Antibody mutants against a Pseudonocardiaceae histidine kinase/HSP90-like ATPase domain-containing protein

Target (residues written without a prefix): MDRADVELTLAARPAHLSTVRAVAKAIARPLPGLAVDLVIAVDEACGTLIARARRHALLVCRFVRDGDSVRFRAQVRSSAVTVPDHRSLYWRVVSSVTDTVATWVDGDGLLHVELRCRA

Starting antibody Fv (heavy chain H: and light chain L:, each numbered sequentially): VH: EVQLVQSGAEVKKPGESLKISCKGSGYTFDSFFIGWVRQMPGKGLEWMGMILPVWLDTRYSPSFQGQVTISADKSITTAYLQWSSLKASDTAMYYCARVDMNLNSTEPAPWGQGTLVTVSS VL: DIVMTQTPLSSPVTLGQPASISCRSSQSLVDVFGLNMLSWLQQRPGQPPRLLIYKASNRDSGVPDRFSGSGAGTDFTLKISRVEAEDVGVYYCMQVLVIPGTFGGGTKVEIK

Co-folded model of the target and the binder:
């Protein structure tokens, strides 16, 4: 069961990251200390997924606000050809602004990233 | 501290329904996958499926898809494994386990103590 | 589906001597974080499984330092530097990159 407050479906292209960031800012508006951290986390997660997406894949993003925290989950159909992630350093930045961040692949070939930012 | 406590052993007949439980404590229940593992007598471990309670997102291993139902109730921090109609071949030990796939987690990843299910006529 | 192949199937060991268990996956277990999503479990006779090693090389809380994990990509090793009587049991590798995951077939460690 999907429990998202907001769901976005976008072409998995870097040009659409500004839209995902704008939604993250809007979701975090009632929690002003969270907005910067959430935008950083979402931007990195989506960029990572886009780099691994199949051609013409859709990026599906979901947000849930739960009290003083926001959960974000995103998914793409993953490419059979792996693009090297140039920096695990970027995930160190994400881990510094989130209290949880995880990734997995499901049986349908979707690559997922899930994270939580807490105020 | 972090614990998973399962419901007690069951003795059932073929065709009966059954729902066994796994109660988590000492951690943020809905932030971690929890899954069910079958161990048939004298055999290895098999994943049946997993659920991420915050999203109620359930994933089954192919051989168990349609055979069981995995669910969770966040309000009482409990996951469930359920059969609508048991078969003798369902006789096994069933474990629940917390699966931590988080980048920066250092928390323990406990297993439940197991629930023995015996199905015989 | 990711296939996990363990060797050996049985490892009889003299007390105080080392044991080494190998696990090979059919595809890379490296996730988007650059982490190897491979765990090692111990199941003592009559007991539930217990996590020993996560993310290929990190010991879980309370696991003795005689246990060590190594490897990357598709090839992983669990080592017990000095086997003790309490180490008897079955050891499983498990991948959690592709959920719900898969186990290796298990390796029985026993005292000879």
């Amino acid at each position: 069961m999907d429990r998202a407050d907001v769901e976005l479906t976008l072409a998995a292209r870097p040009a659409h990251l500004s839209t995902v960031r704008a939604v993250a800012k809007a979701i975090a508006r009632p929690l002003p200390g969270l907005a910067v951290d959430l935008v950083i986390a979402v931007d990195e997660a989506c960029g990572t997924l886009i780099a691994r997406a199949r051609r013409h894949a859709l990026l599906v993003c979901r947000f849930v606000r739960d009290g003083d925290s926001v959960r974000f989950r995103a998914q793409v159909r993953s490419s059979a050809v792996t693009v090297p992630d140039h920096r695990s350093l970027y995930w160190r930045v994400v881990s510094s602004v989130t209290d949880t961040v995880a990734t997995w692949v499901d049986g349908d070939g979707l690559l997922h990233v899930e994270l939580r930012c807490r105020a | 501290e972090v614990q998973l406590v399962q419901s007690g052993a069951e003795v059932k007949k073929p065709g009966e329904s059954l729902k066994i439980s796994c109660k988590g404590s000492g951690y943020t229940f809905d932030s971690f996958f929890i899954g069910w593992v079958r161990q048939m007598p004298g055999k290895g471990l098999e994943w049946m499926g997993m659920i991420l309670p915050v999203w109620l997102d359930t994933r089954y291993s192919p051989s168990f898809q349609g055979q069981v139902t995995i669910s969770a109730d966040k309000s009482i921090t409990t996951a469930y494994l359920q059969w609508s109609s048991l078969k003798a071949s369902d006789t096994a030990m069933y474990y629940c386990a917390r699966v931590d796939m988080n980048l920066n987690s250092t928390e323990p990843a406990p297993w439940g103590q197991g629930t023995l299910v015996t199905v015989s006529s | 589906d990711i296939v996990m192949t363990q060797t050996p199937l049985s490892s009889p060991v003299t007390l105080g001597q080392p044991a080494s268990i190998s696990c090979r996956s059919s595809q890379s277990l490296v996730d988007v974080f650059g982490l190897n999503m491979l765990s090692w479990l111990q199941q003592r006779p009559g007991q539930p499984p217990r996590l020993l090693i996560y993310k290929a090389s990190n010991r879980d809380s309370g696991v003795p330092d005689r246990f060590s994990g190594s490897g990357a990509g598709t090839d992983f090793t669990l080592k017990i530097s000095r086997v003790e009587a309490e180490d008897v049991g079955v050891y499983y590798c498990m991948q959690v990159l592709v959920i719900p995951g898969t186990f290796g077939g298990g390796t029985k460690v026993e005292i000879k």

All structures and outcomes here are computed, not measured, and real binding may differ.

1. L:Val32, in CDR-L1, rests against target Thr48, Arg52, Thr103 and Leu111. Could L:p.Val32Gln weaken the interaction? Result: Yes, it is predicted to. No reliable binding pose emerges, but a polar amide probably suits this partly nonpolar patch poorly.

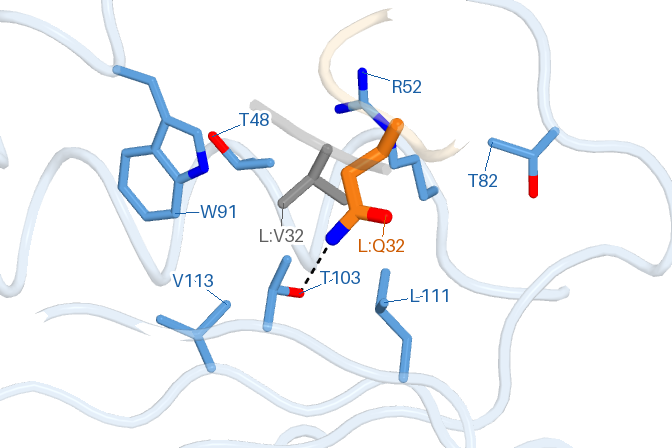
L:p.Val32Gln, with the old side chain gray, the new one orange and target residues, including Thr48, Arg52 and Leu111, blue. Dashes in these pictures mark polar contacts in a single prediction; the text counts only contacts that most of the models share.

2. H:Trp55, in CDR-H2, contacts target Ala4, Arg62, Val64, Arg71 and Arg73 and hydrogen-bonds to Glu114. Statement: H:p.Trp55Asp would impair recognition. True? Result: True, predicted recognition is greatly impaired. The model cannot place the antibody confidently. A small carboxylate presumably cannot cover the surface that the broad indole ring spans.

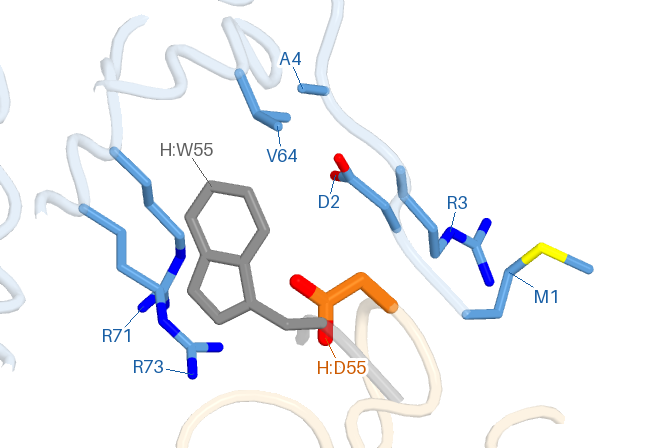
H:p.Trp55Asp overlaid on the earlier pose, near target Ala4, Val64, Arg71 and Arg73.

3. H:Asn102, in CDR-H3, touches target Thr100 and Val101. Might H:p.Asn102Ser, together with H:p.Trp55Asp at the Val64 patch, make a weaker binder? Result: Yes, a far weaker one is expected. The pose is again uncertain. Losing the tryptophan could suffice to explain this, so the serine's effect is unknown.

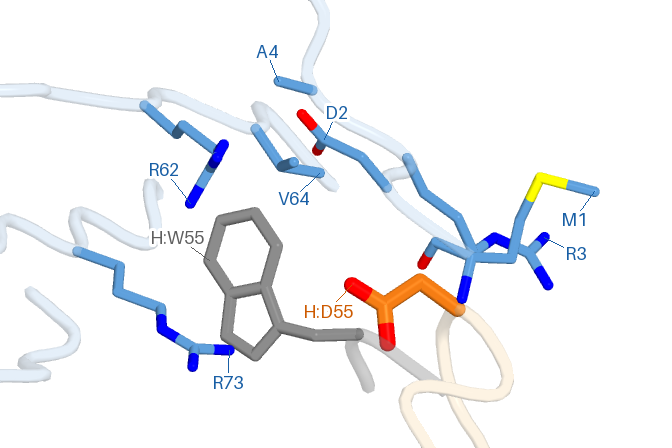
H:p.Trp55Asp overlaid on the earlier pose, near target Arg62, Val64 and Arg73.

4. Could L:p.Val32Ile, at the contact with target Thr48, Arg52, Thr103 and Leu111, weaken the interaction? Result: Unlikely; it is predicted to strengthen it, and this becomes the best design so far. L:Ile32 keeps those contacts and adds a backbone hydrogen bond with target Asp85. Its extra carbon may fill the site better while, unlike glutamine, keeping it nonpolar.

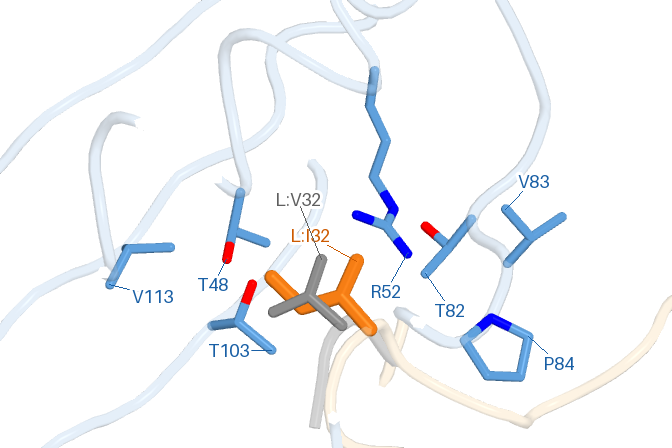
L:p.Val32Ile beside target Thr48, Arg52, Pro84 and Thr103.

5. H:Asp30, in CDR-H1, forms a salt bridge with target Arg71 but lies near the like-charged Asp66. L:Phe33 contacts target Trp91, Val101, Ala102 and Thr103. Statement: H:p.Asp30Tyr with L:p.Phe33Met would impair recognition. True? Result: True, and severely, by prediction. With no dependable pose, the lost salt bridge and the lost CDR-L1 ring both remain possible causes.

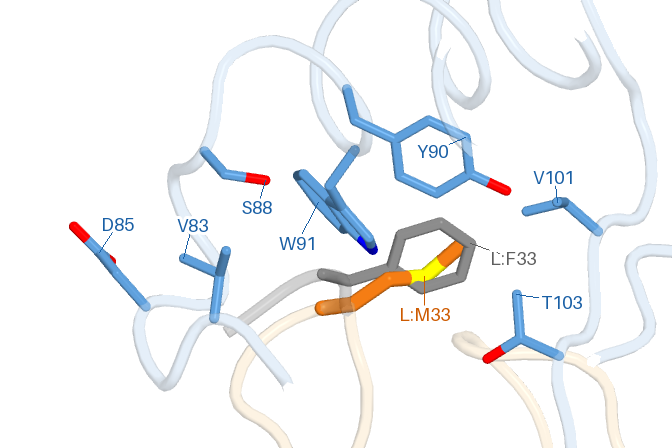
L:p.Phe33Met near target Tyr90, Trp91, Val101 and Thr103.

6. H:Thr28 grazes target Arg71, Arg116 and Arg118, H:Leu52 leans on Trp104, H:Asn104 hydrogen-bonds to Ser95, and L:Leu35 has no lasting contact. Might H:p.Thr28Ser, H:p.Leu52Tyr, H:p.Asn104Leu and L:p.Leu35Phe make a weaker binder? Result: Yes, far weaker in the model, with no trustworthy pose. Leucine cannot form the side-chain hydrogen bonds of H:Asn104, but the cause is not isolated.

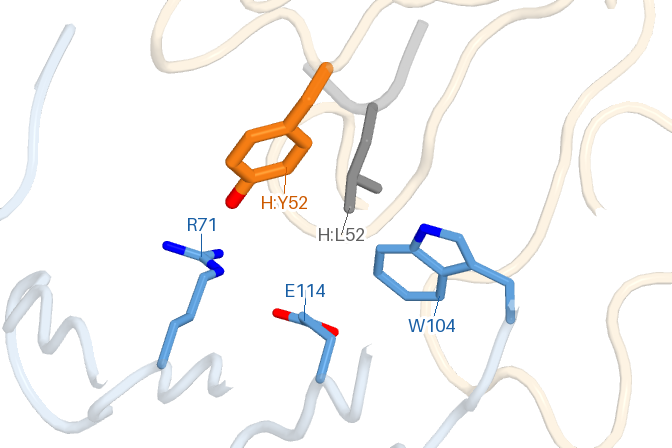
H:p.Leu52Tyr overlaid on the earlier pose, near target Arg71, Trp104 and Glu114.

7. Could L:p.Leu35Phe alone, at a CDR-L1 position lacking a regular target partner, weaken the interaction? Result: Yes, weaker binding is expected. The ring reaches target Trp91, and L:Phe33 gains Tyr90 but loses Ala102, while H:Asn102 loses Val101. These exchanges do not clearly explain the decline.

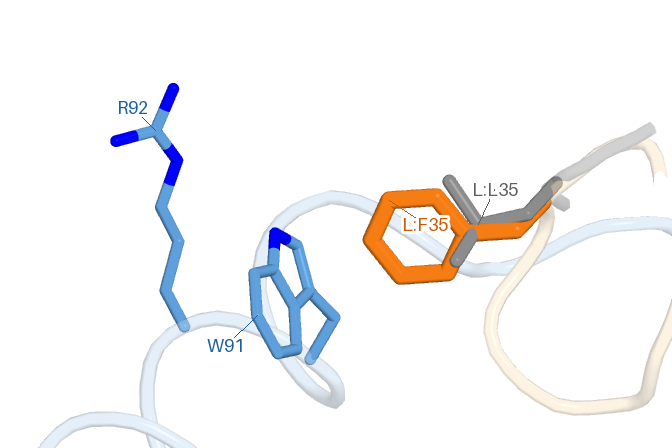
L:p.Leu35Phe beside target Trp91 and Arg92.

8. H:Arg59, in CDR-H2, forms a salt bridge with target Asp106 but sits near the positive Arg73. L:Asp31 touches target Thr103. Statement: H:p.Arg59Tyr with L:p.Asp31Asn would impair recognition. True? Result: Not true; predicted recognition improves, and both mutations join the best design so far. H:Tyr59 hydrogen-bonds to target Arg73 and Trp104 and lies against Trp104 and Asp106, while L:Asn31 keeps Thr103. Trading repulsion for hydrogen bonds plausibly helps, although neither mutation is tested alone.

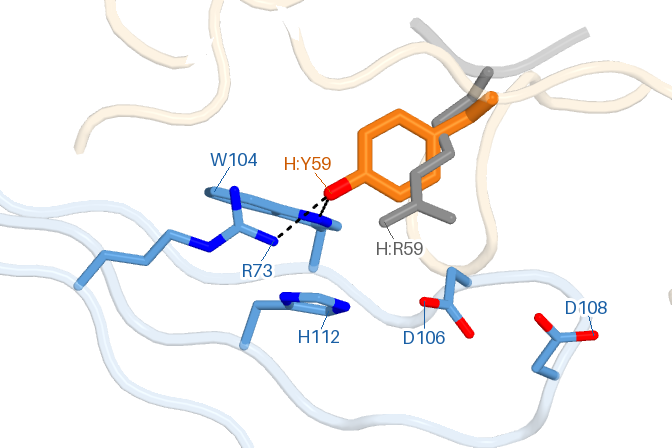
H:p.Arg59Tyr among target Arg73, Trp104 and Asp106.

9. H:Asp30 lies near target Asp66, H:Asn102 touches Thr100, L:Val30 touches Pro84, and L:Ile32 meets Arg52, Thr103 and Leu111. Might H:p.Asp30Ser, H:p.Asn102Phe, L:p.Val30Leu and L:p.Ile32Val make a weaker binder? Result: Yes, a weaker one is predicted. H:Phe102 spreads over target Thr100, Val101 and Ala102, and the light-chain positions keep their partners, but H:Leu52 loses Trp104. Giving up the isoleucine favored in mutant 4 may contribute.

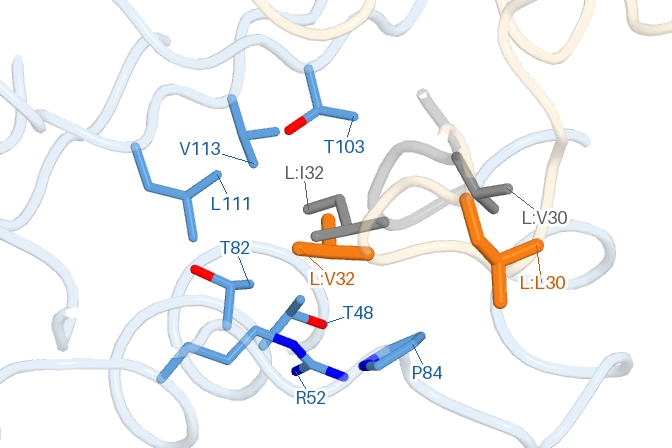
L:p.Ile32Val and L:p.Val30Leu near target Thr48, Arg52, Pro84 and Leu111.

10. H:Trp55 covers the target's Val64 patch, H:Tyr59 bonds to Arg73 and Trp104, H:Leu103 pairs backbones with Val101, and H:Asn104 brushes Ser95. Could H:p.Trp55Asp, H:p.Tyr59Arg, H:p.Leu103Glu and H:p.Asn104Lys weaken the interaction? Result: Yes, the modelled loss is large. H:Asp55 and H:Arg59 form salt bridges with target Arg73 and Asp106 respectively, H:Glu103 keeps the backbone pairing, and H:Lys104 bonds to the backbone of Ser95 and Thr98. These gains apparently cannot replace the lost aromatic contacts.

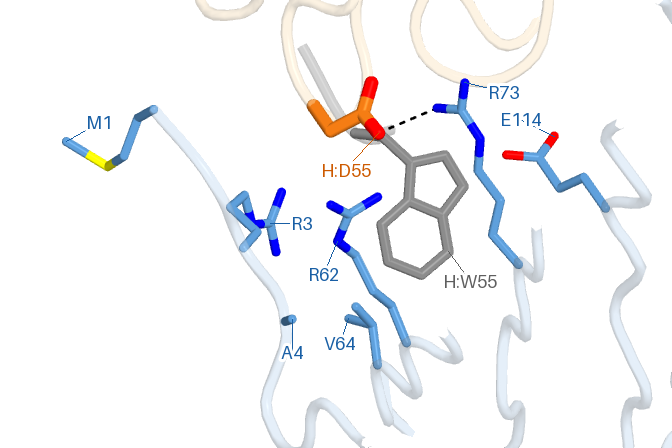
H:p.Trp55Asp near target Arg62, Val64, Arg73 and Glu114.

11. H:Pro53 skims target Arg3. L:Ile99, in CDR-L3, rests on target Trp104 and pairs backbones with Val105. Statement: H:p.Pro53Arg with L:p.Ile99Arg would impair recognition. True? Result: True, computed recognition falls sharply. The pose is unresolved, but removing proline might reshape CDR-H2, and arginine may disrupt a snug nonpolar contact in CDR-L3.

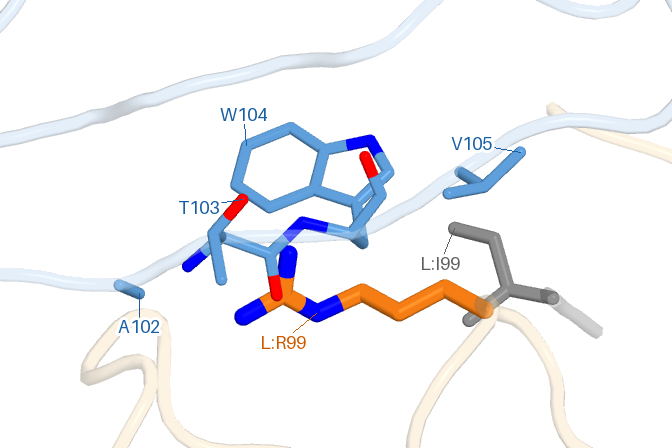
L:p.Ile99Arg overlaid on the earlier pose, beside target Trp104 and Val105.

12. H:Ser31 hydrogen-bonds to target Arg71, H:Phe33 and H:Tyr59 contact Trp104, and H:Trp55 spans the Val64 patch. Might H:p.Ser31Thr, H:p.Phe33Trp, H:p.Trp55Asp and H:p.Tyr59Arg make a weaker binder? Result: Yes, weaker by prediction. H:Trp33 retains target Trp104, but H:Thr31 loses the hydrogen bond. Despite forming salt bridges, H:Asp55 and H:Arg59 sit near like charges, target Asp2 and Arg73 respectively. Reduced packing and repulsion probably both matter.

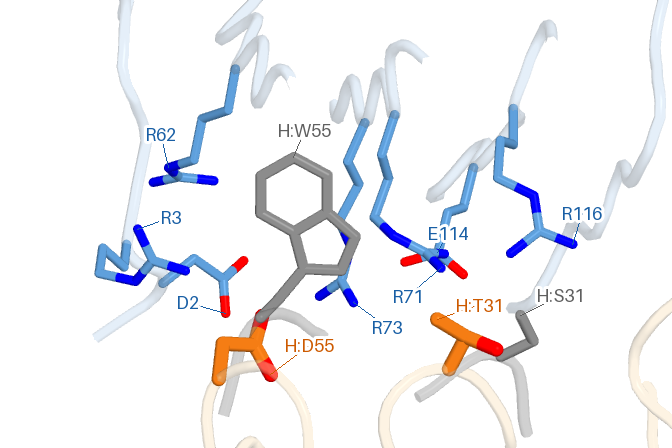
H:p.Trp55Asp and H:p.Ser31Thr near target Asp2, Arg71, Arg73 and Arg116.

13. H:Thr28 and H:Asn104 just reach target Arg116 and Ser95 respectively. H:Phe33 contacts target Trp104, and L:Phe33 covers Trp91 and Val101 to Thr103. Could H:p.Thr28Val, H:p.Phe33Thr, H:p.Asn104Thr and L:p.Phe33Ile weaken the interaction? Result: Yes, that is the prediction. H:Thr104 bonds to the backbone of target Asp99, but H:Thr33 loses Trp104 and L:Ile33 keeps only Trp91. The smaller replacements for the rings likely leave gaps.

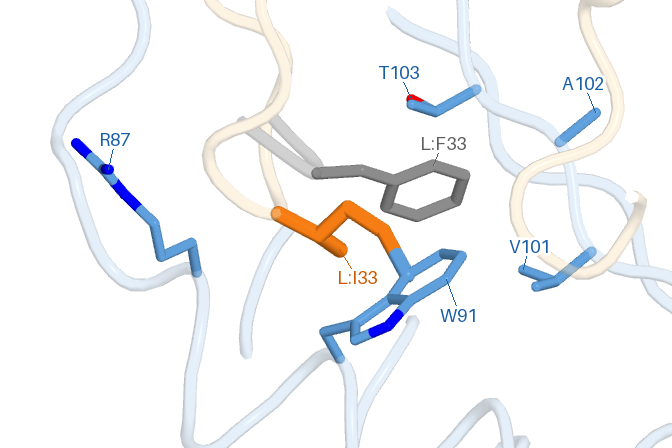
L:p.Phe33Ile near target Trp91, Val101, Ala102 and Thr103.

14. H:Tyr59 engages target Arg73, Trp104 and Asp106, and L:Val98 touches Val105. Statement: H:p.Tyr59Glu with L:p.Val98His would impair recognition. True? Result: True, a major impairment is expected. The antibody shifts, and neither new residue holds a consistent contact. Glutamate might have attracted target Arg73, but charge alone seems a poor substitute for fit.

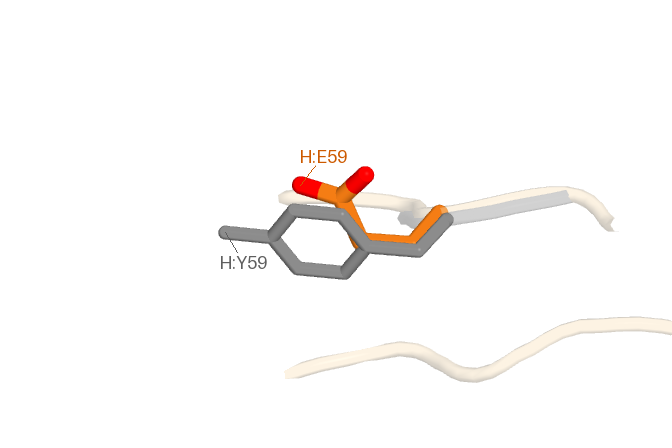
H:p.Tyr59Glu with the old binder overlaid on the new pose and no target residue close enough to draw.

15. H:Phe33 lies against target Trp104, and L:Asn31 against Thr103. Might H:p.Phe33Leu with L:p.Asn31Phe make a weaker binder? Result: Yes, a much weaker one in the model. H:Leu33 loses its contact. L:Phe31 reaches target Thr103, Val105 and Leu111, but L:Val30 loses Pro84 and L:Ile32 loses Leu111, suggesting that the new ring crowds its neighbors.

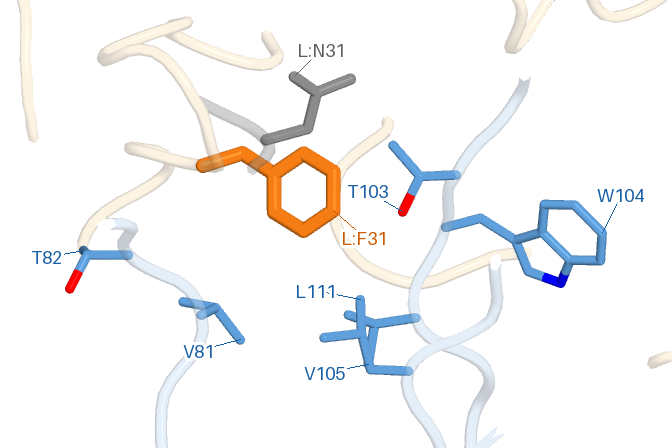
L:p.Asn31Phe beside target Thr103, Val105 and Leu111.

16. H:Ser31 hydrogen-bonds to target Arg71, H:Leu52 touches Trp104, H:Asn104 grazes Ser95, and L:Leu35 has no stable partner. Could H:p.Ser31Asp, H:p.Leu52Tyr, H:p.Asn104Lys and L:p.Leu35Phe weaken the interaction? Result: Unlikely; they are predicted to strengthen it, and all are kept. H:Asp31 forms salt bridges with target Arg71 and Arg116, and H:Tyr52 keeps Trp104 while hydrogen-bonding to Glu114. H:Lys104 lies along target Trp91, Ser95 and Val101 and bonds to the backbone of Ser95 and Thr98, while L:Phe35 meets Trp91. Better charge matching and longer reach probably help, but the credit belongs to the combination: all except H:p.Ser31Asp also appear in poorer mutants.

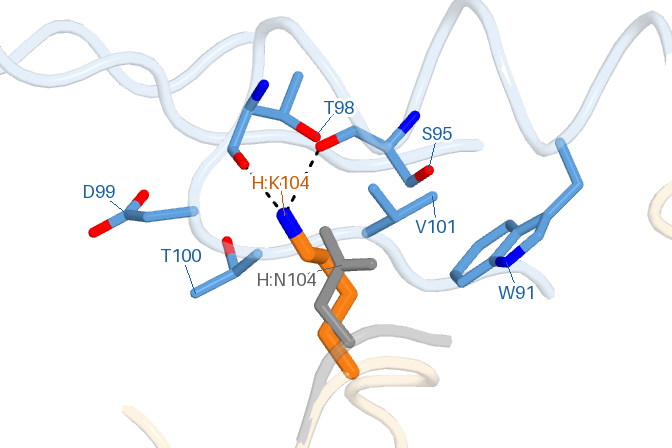
H:p.Asn104Lys among target Trp91, Ser95, Thr98 and Val101.

The best design overall combines mutants 4, 8 and 16 and is predicted to bind far better than the start: VH: EVQLVQSGAEVKKPGESLKISCKGSGYTFDDFFIGWVRQMPGKGLEWMGMIYPVWLDTYYSPSFQGQVTISADKSITTAYLQWSSLKASDTAMYYCARVDMNLKSTEPAPWGQGTLVTVSS VL: DIVMTQTPLSSPVTLGQPASISCRSSQSLVNIFGFNMLSWLQQRPGQPPRLLIYKASNRDSGVPDRFSGSGAGTDFTLKISRVEAEDVGVYYCMQVLVIPGTFGGGTKVEIK

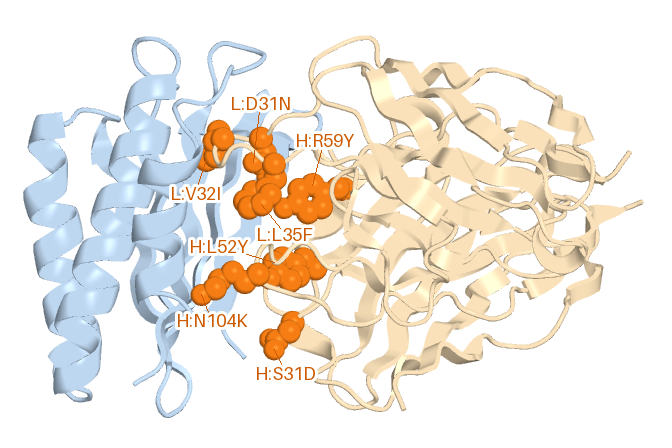
The final complex, with the target pale blue, the binder pale orange and side chains that differ from the start as orange spheres.

What does this target want from a binder? The predictions favor backbone pairing with its strand, from H:Leu103 to target Val101 and from L:Leu97 and L:Ile99 to Val105, surrounded by aromatic rings. H:Trp55 covers target Val64 and nearby arginines, H:Phe33 meets Trp104, and L:Phe33 meets Trp91. Beside target Thr48 and Leu111, nonpolar L:Ile32 is preferred to valine, and valine to glutamine.

On evidence from combined mutations only, the predictions also favor H:Tyr52 and H:Tyr59, which both pack and hydrogen-bond, acidic H:Asp31 facing target Arg71 and Arg116, and long H:Lys104 reaching the target backbone.

They disfavor aspartate in place of H:Trp55 and, within combinations, nonaromatic replacements for H:Phe33 or L:Phe33, charged replacements for H:Tyr59 or L:Ile99, and a bulky ring in place of L:Asn31. An added contact does not by itself ensure better predicted binding.